# Substitution scan of a 70-residue minibinder against a Bacillota GTP-binding protein

The target is a GTP-binding protein from Bacillota; the sequence may be one domain of it.

Target sequence: MSRKLSELKDEDMLIVNGYDVVSKEDFLNDLEFYKNKAERVYTTTQYKANVNAEYMLEDALEREYNNMYEGWLENIEQDVTEEDIKELQNIVDRILARNESTNICYIEDEKVIVDIK

Starting binder sequence: SPPLPVALPVRTVELPGGEYEARSFAYMEDGRRVVDVNVRNERGDRRRARVVDPDDPDDIDLESLDFEPR

The predicted pose of the binder on its target:
Amino acid sequence: MSRKLSELKDEDMLIVNGYDVVSKEDFLNDLEFYKNKAERVYTTTQYKANVNAEYMLEDALEREYNNMYEGWLENIEQDVTEEDIKELQNIVDRILARNESTNICYIEDEKVIVDIK
Amino acid sequence: SPPLPVALPVRTVELPGGEYEARSFAYMEDGRRVVDVNVRNERGDRRRARVVDPDDPDDIDLESLDFEPR
Repeated sequence: MSRKLSELKDEDMLIVNGYDVVSKEDFLNDLEFYKNKAERVYTTTQYKANVNAEYMLEDALEREYNNMYEGWLENIEQDVTEEDIKELQNIVDRILARNESTNICYIEDEKVIVDIK
Repeated sequence: SPPLPVALPVRTVELPGGEYEARSFAYMEDGRRVVDVNVRNERGDRRRARVVDPDDPDDIDLESLDFEPR
């Protein structure tokens, strides 16, 4: 589906020409630059980095299994509790929350029709 | 400040070492168009290539890239 630029909020983020992420406000404030160069304009959705602590632990244990006896992985996995996973998840979430912008990337969503000028 | 990366659609590519999933990120760096291509196979082997100003970021010839261990 497509959206008209006039229907977007000033703070909505756009992708111009597949590379340039700018707000609608900044796009409009720099129209001289964009008017002859903006051949592809899309709205965005965000992907936020996430880490599943249970999968993170599983991956680490599987890697260490290469150094251990047969059956070790099953044994250590039986020692992991739900509380342990929750605490690990809290730590990971805290790390990811320290600088929210670090953990965001943008995905093209809907084509934008530049309906001004 | 950090770049504002655009996550491109995931692709699959055959390289030496088997089939890889390619996750690419497009962004502007010092006024230049850059695509970082990260590939990973099922064994966890990871490689990276960087393409400056590709003609079509969605259709880079991944098999032609000079990947480095990541």

All structures here are computed models, and whether a substitution strengthens, weakens or preserves binding was likewise judged by computation, not measured.

## Val6→Leu/Pro57→Gly

Following Val6→Leu/Pro57→Gly, this binder is predicted to bind the target more weakly. The template stays as it was. Both positions are in loops. In the template, Val6 packs against target Ile15 and Tyr19, and Pro57 also rests on Tyr19. In the variant, neither new residue settles into a reliable modelled position. Glycine has no side chain to offer Tyr19, which may contribute, but the pair can't be separated.

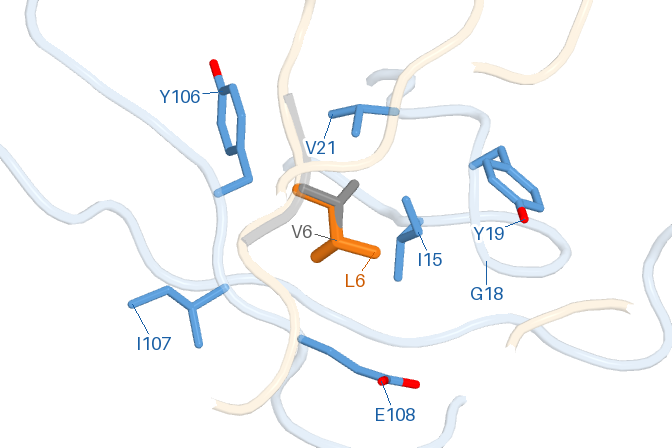
Close-up of Val6→Leu, with the old side chain in gray, the new one in orange and target residues, including Ile15, Tyr19 and Tyr106, in blue. Each close-up shows one of several predicted models, with close polar atoms joined by dashes; the text goes by what most predictions agree on, which may be fewer bonds.

## Arg33→Leu

It is predicted binding to the target that is assessed for the Arg33→Leu variant; the variant is expected to bind about as strongly as the template, which is kept. Position 33 is on a strand, and both arginine and leucine pack against target Tyr19. Some neighboring contacts disappear: Met28 with Asp20, and Val35 and Pro54 with Tyr19. The likely reading is that the positive charge isn't essential here, since an apolar side chain can also cover the tyrosine.

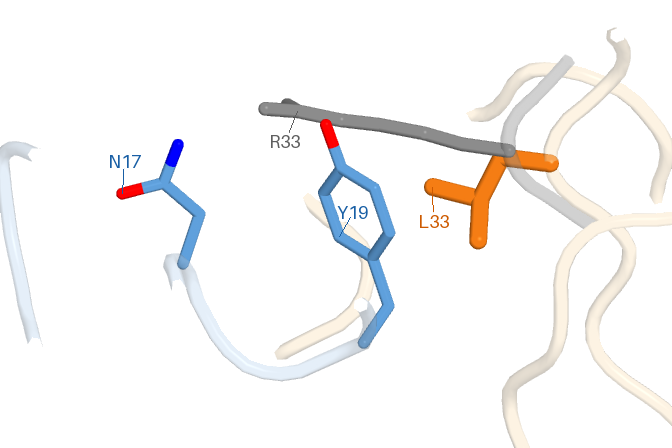
Close-up of Arg33→Leu, with target Asn17 and Tyr19 drawn.

## Tyr27→Phe/Asp58→Ser

Predicted binding of the target by this binder after Tyr27→Phe/Asp58→Ser remains comparable, so the template doesn't change. Strand residue Tyr27 makes only slight contact with target Tyr19, and phenylalanine does the same without the hydroxyl. In the loop, Asp58 forms a salt bridge with target Arg40, while Ser58 has no lasting contact. Serine carries no charge to replace that bridge, yet the prediction barely moves. The contacts don't explain why.

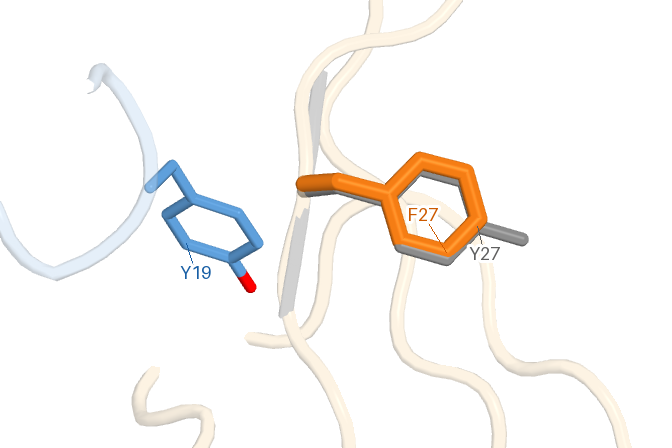
Close-up of Tyr27→Phe, with target Tyr19 drawn.

## Pro54→Thr

Following Pro54→Thr, this binder is predicted to bind the target more strongly, and the variant becomes the new template. Pro54 is a loop residue that packs against target Tyr19. Thr54 instead makes a hydrogen bond to Tyr19 through its own backbone. Nearby, binder Asp56 gains a salt bridge with target Arg40, and Pro57 gains packing on Gly18. This is a single substitution, so the gain belongs to it. A plausible reason is that the loop now adds polar and charged interactions to its packing.

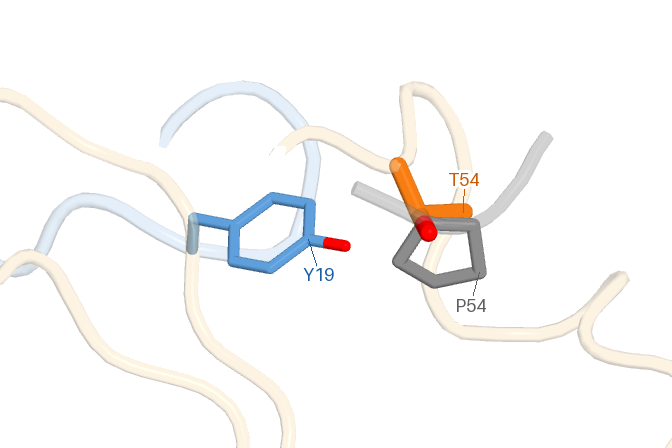
Close-up of Pro54→Thr, with target Tyr19 drawn.

## Ala26→Ile

It is predicted binding to the target that is assessed for the Ala26→Ile variant; the variant is expected to bind less strongly than the template, which is retained. Ala26 is a strand residue packed on target Tyr19, and Ile26 still packs there. The losses are around it: Val35 leaves Tyr19, Thr54 loses its backbone hydrogen bond, and Asp56 loses its salt bridge with Arg40. New packing of binder Pro2 on target Ser101 doesn't make up for this in the prediction. The bulkier side chain probably disturbs its neighbors.

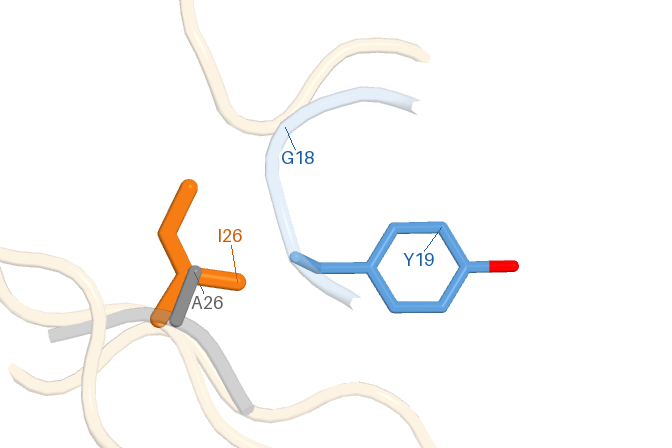
Close-up of Ala26→Ile, with target Gly18 and Tyr19 drawn.

## Met28→Asp/Asp55→Ile

Predicted binding of the target by this binder after Met28→Asp/Asp55→Ile deteriorates, and the template stands. On its strand, Met28 packs against target Tyr19 and Asp20; Asp28 keeps only a light touch on Tyr19. Loop position 55 makes slight contact with Asn17 and Tyr19 before and after. An acidic side chain close to target Asp20 is a likely liability, because like charges repel, though the pair leaves some doubt about the share due to Ile55.

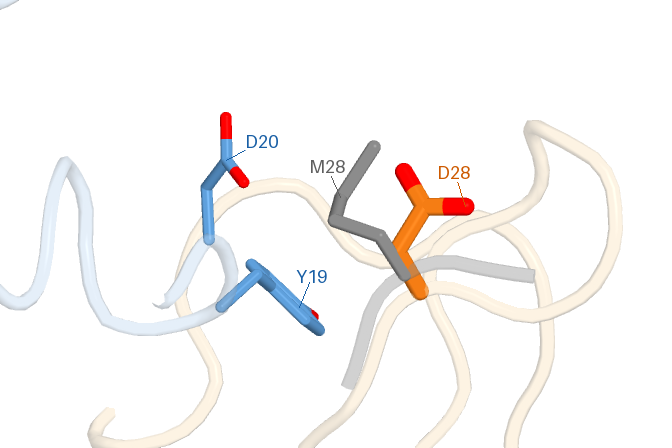
Close-up of Met28→Asp, with target Tyr19 and Asp20 drawn.

## Leu4→Phe/Thr54→Val

Following Leu4→Phe/Thr54→Val, this binder is predicted to bind the target about as strongly as before, and the template is unchanged. Both substitutions are in loops. Phe4 packs on target Val21 and Tyr106 just as Leu4 does, and Val54 keeps the backbone hydrogen bond to Tyr19. That bond doesn't involve the side chain, which may be why losing the threonine hydroxyl costs nothing visible.

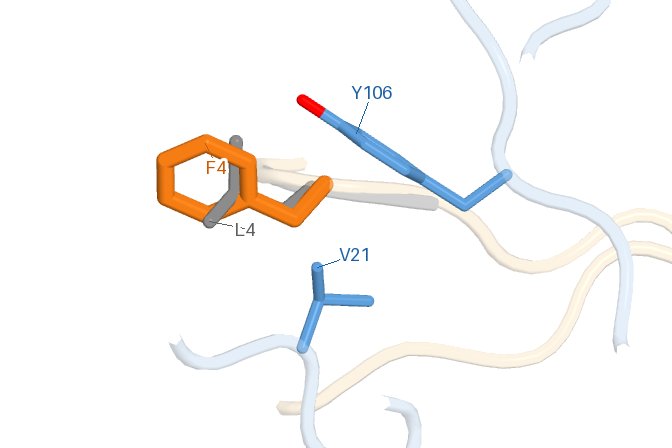
Close-up of Leu4→Phe, with target Val21 and Tyr106 drawn.

## Arg33→Met/Asp55→Ser

It is predicted binding to the target that is assessed for the Arg33→Met/Asp55→Ser variant; the variant is expected to bind about as strongly as the template, which remains in use. On the strand, Met33 packs on target Tyr19 as Arg33 does. In the loop, Asp55 has slight contact with Asn17 and Tyr19, and Ser55 has none that persists. Val35, Thr54 and Pro57 also lose contacts with Tyr19. The level result is not explained by those losses, but methionine, like leucine, appears able to cover the tyrosine without a charge.

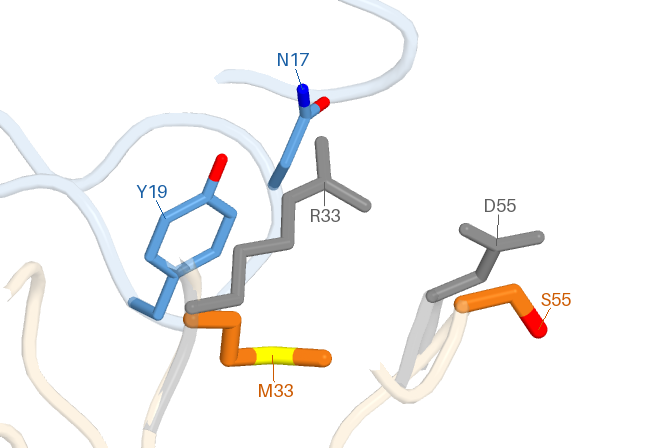
Close-up of Arg33→Met and Asp55→Ser, with target Asn17 and Tyr19 drawn.

## Ala7→His/Phe25→Trp

Predicted binding of the target by this binder after Ala7→His/Phe25→Trp deteriorates; the template is kept. Loop residue 7 pairs backbone to backbone with target Tyr106, and His7 preserves that hydrogen bond. On the strand, Phe25 packs on target Cys105, whereas Trp25 only grazes it. The larger aromatic ring may fit this spot poorly, but histidine's part can't be ruled out.

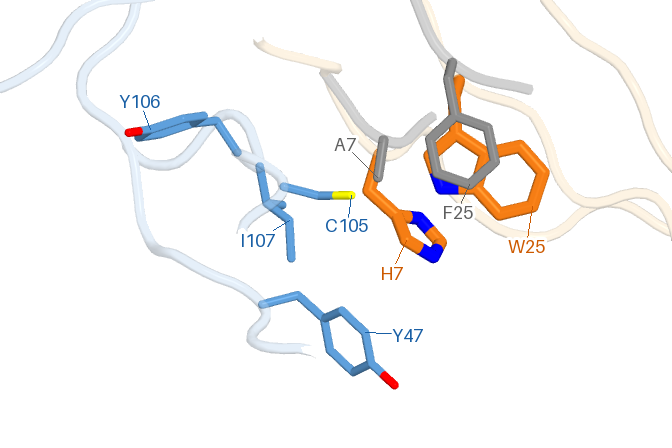
Close-up of Ala7→His and Phe25→Trp, with target Tyr47, Cys105, Tyr106 and Ile107 drawn.

## Ala26→Leu/Val35→Phe

Following Ala26→Leu/Val35→Phe, this binder is predicted to bind the target more weakly, so the template carries on. Both residues are on strands and pack against target Tyr19 in the template. Leu26 keeps that contact and adds Gly18, but Phe35 finds no stable partner. Thr54's hydrogen bond, Asp56's salt bridge and Pro57's packing on Gly18 are lost too. Added bulk in both places is the likely problem, with the two contributions unresolved.

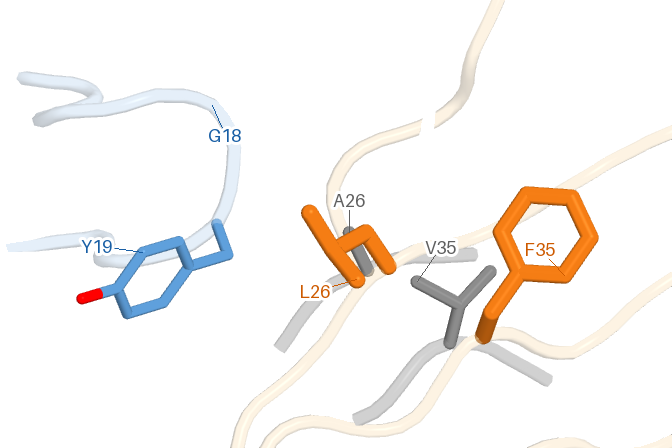
Close-up of Ala26→Leu and Val35→Phe, with target Gly18 and Tyr19 drawn.

## Val6→Ala/Asp56→Pro

It is predicted binding to the target that is assessed for the Val6→Ala/Asp56→Pro variant; the variant is expected to bind less strongly than the template, which is retained. Both positions are in loops. Ala6 still packs on target Ile15, with less surface to offer. Pro56 replaces the salt bridge to target Arg40 with a slight touch on Tyr19. Ala7 picks up packing on Cys105 while Phe25 loses it. Proline can't supply the negative charge that Arg40 was paired with, a reasonable but unisolated cause.

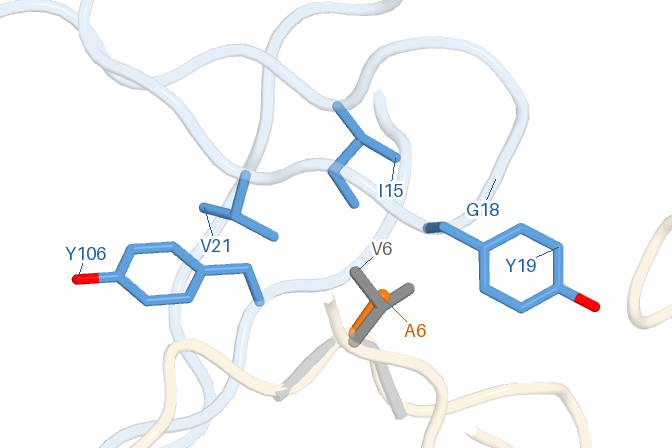
Close-up of Val6→Ala, with target Ile15, Gly18, Tyr19, Val21 and Tyr106 drawn.

## Pro5→Tyr/Ala7→Leu

Predicted binding of the target by this binder after Pro5→Tyr/Ala7→Leu improves, and both substitutions are carried into the new template. These loop residues each keep their backbone hydrogen bond with target Tyr106. Tyr5 gives up proline's packing on Cys105, while Leu7 adds packing on Tyr47 and Ile107 that alanine lacked. The larger apolar side chain at 7 is a plausible source of the gain, but the pair was not split.

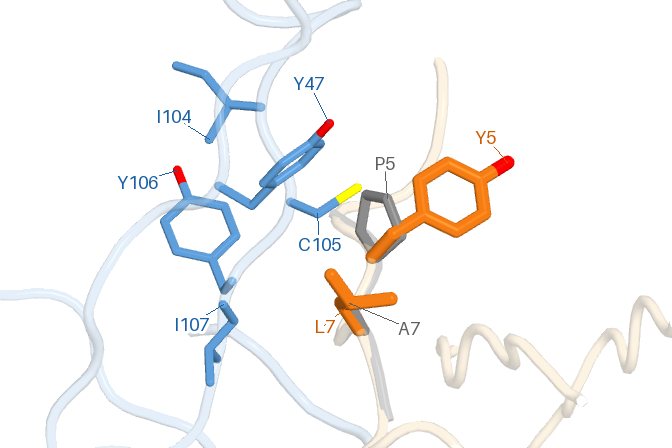
Close-up of Pro5→Tyr and Ala7→Leu, with target Tyr47, Ile104, Cys105, Tyr106 and Ile107 drawn.

## Leu4→Lys/Met28→Arg

Following Leu4→Lys/Met28→Arg, this binder is predicted to bind the target more strongly, and the variant becomes the template. In the loop, Lys4 keeps Leu4's packing on target Val21 and Tyr106 and adds Met13. On the strand, Arg28 exchanges methionine's contact with Tyr19 for a salt bridge with Asp20, which it also packs against. Opposite charges at 28 offer a sensible reason, though this variant doesn't show which substitution matters more.

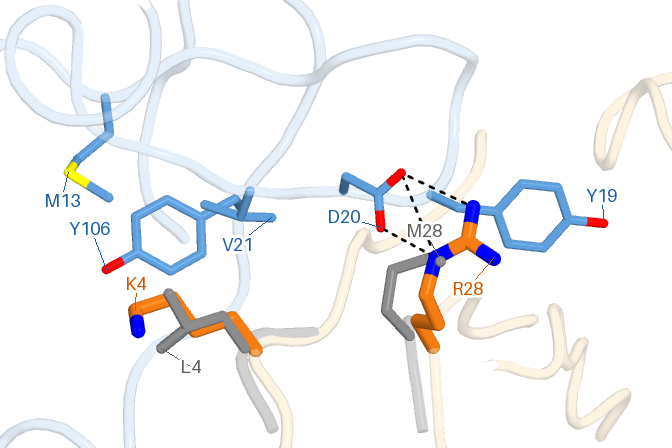
Close-up of Leu4→Lys and Met28→Arg, with target Met13, Tyr19, Asp20, Val21 and Tyr106 drawn.

## Arg23→Thr

It is predicted binding to the target that is assessed for the Arg23→Thr variant; the variant is expected to bind about as strongly as the template, which doesn't change. Arg23 is a strand residue with only slight contact to target Tyr47, and Thr23 has no steady contact at all. With so little interaction to lose, a level result is unsurprising.

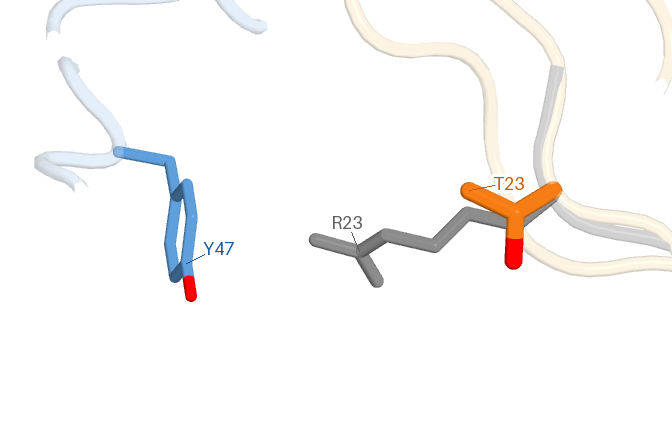
Close-up of Arg23→Thr, with target Tyr47 drawn.

## Leu7→Arg/Pro57→Asp

Predicted binding of the target by this binder after Leu7→Arg/Pro57→Asp deteriorates, and the template stays. In the loop, Arg7 retains the backbone hydrogen bond with target Tyr106 and packs on Tyr47, Cys105 and Ile107. Asp57, also in a loop, loses proline's packing on Gly18 and Tyr19 and barely reaches Arg40. Elsewhere, Arg28 gains packing on Tyr19, but Val35 and Thr54 lose their contacts with it, and Asp58 loses its salt bridge with Arg40. Replacing apolar proline with a charged residue beside Tyr19 may be part of the cause; Arg7's share is unknown.

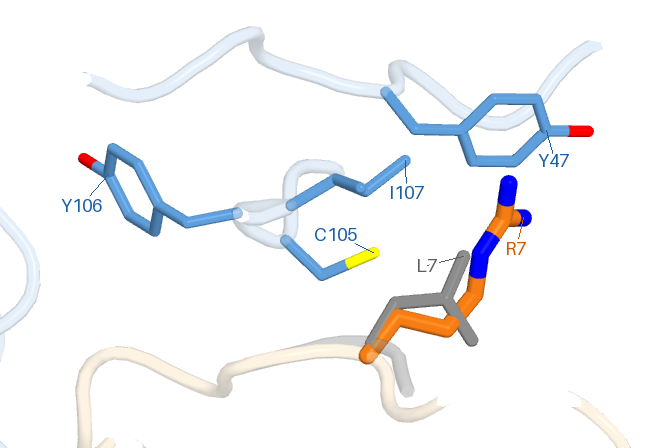
Close-up of Leu7→Arg, with target Tyr47, Cys105, Tyr106 and Ile107 drawn.

## Arg28→Leu

Following Arg28→Leu, this binder is predicted to bind the target about as strongly as before, so Arg28 stays in the template. Leu28 loses the strand residue's salt bridge with target Asp20 but packs on both Tyr19 and Asp20. Apolar contact with the tyrosine may offset the lost charge pairing.

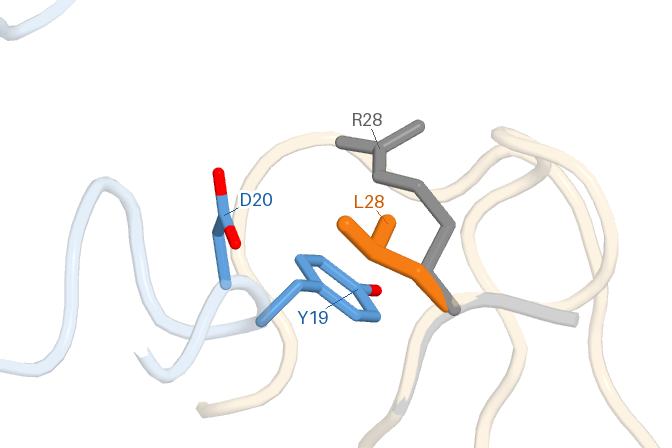
Close-up of Arg28→Leu, with target Tyr19 and Asp20 drawn.

## The final design

The best design carries Leu4→Lys, Pro5→Tyr, Ala7→Leu, Met28→Arg and Pro54→Thr. It is predicted to bind far more strongly than the starting binder; whether it really binds is unknown.

Final binder sequence: SPPKYVLLPVRTVELPGGEYEARSFAYREDGRRVVDVNVRNERGDRRRARVVDTDDPDDIDLESLDFEPR

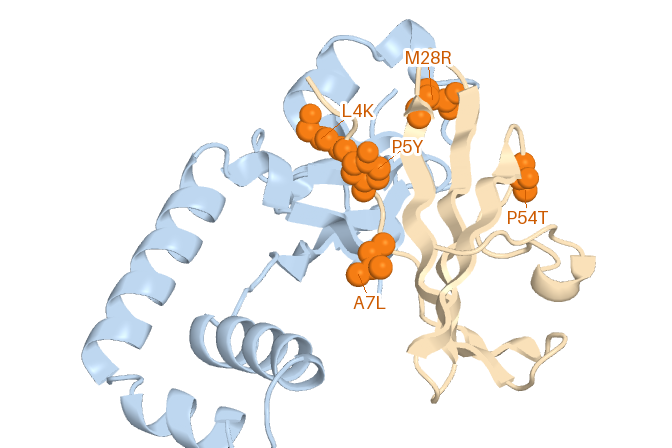
The whole final complex, with the target in pale blue, the binder in pale orange and the side chains that differ from the start as orange spheres.

## What this target wants from a binder

The predictions favor a first loop that lines up with target Tyr106. Positions 5 and 7 hold it by backbone hydrogen bonds, and Tyr5 with Leu7 is the favored pair. Lys4 works alongside Arg28, while valine is the safest choice at 6: both replacements tried there came in weaker variants, though never alone.

Target Tyr19 is the center of the strand contacts. Keep position 26 small, since isoleucine alone weakens predicted binding. Val35 and Phe25 are best left in place, though their larger replacements were tested only in pairs. Position 33 accepts arginine, leucine or methionine. Position 28 accepts arginine or leucine, but aspartate near target Asp20 looks unwise.

In the later loop, threonine is favored over proline at 54, and valine seems tolerated. Pro57 is worth keeping for its packing. Asp56 can pair with target Arg40. Asp58 can too, but it also sits near the like-charged Glu108, and its loss was tolerated in the starting context. Positions 23 and 27 matter little in these predictions, so they leave room for other design needs.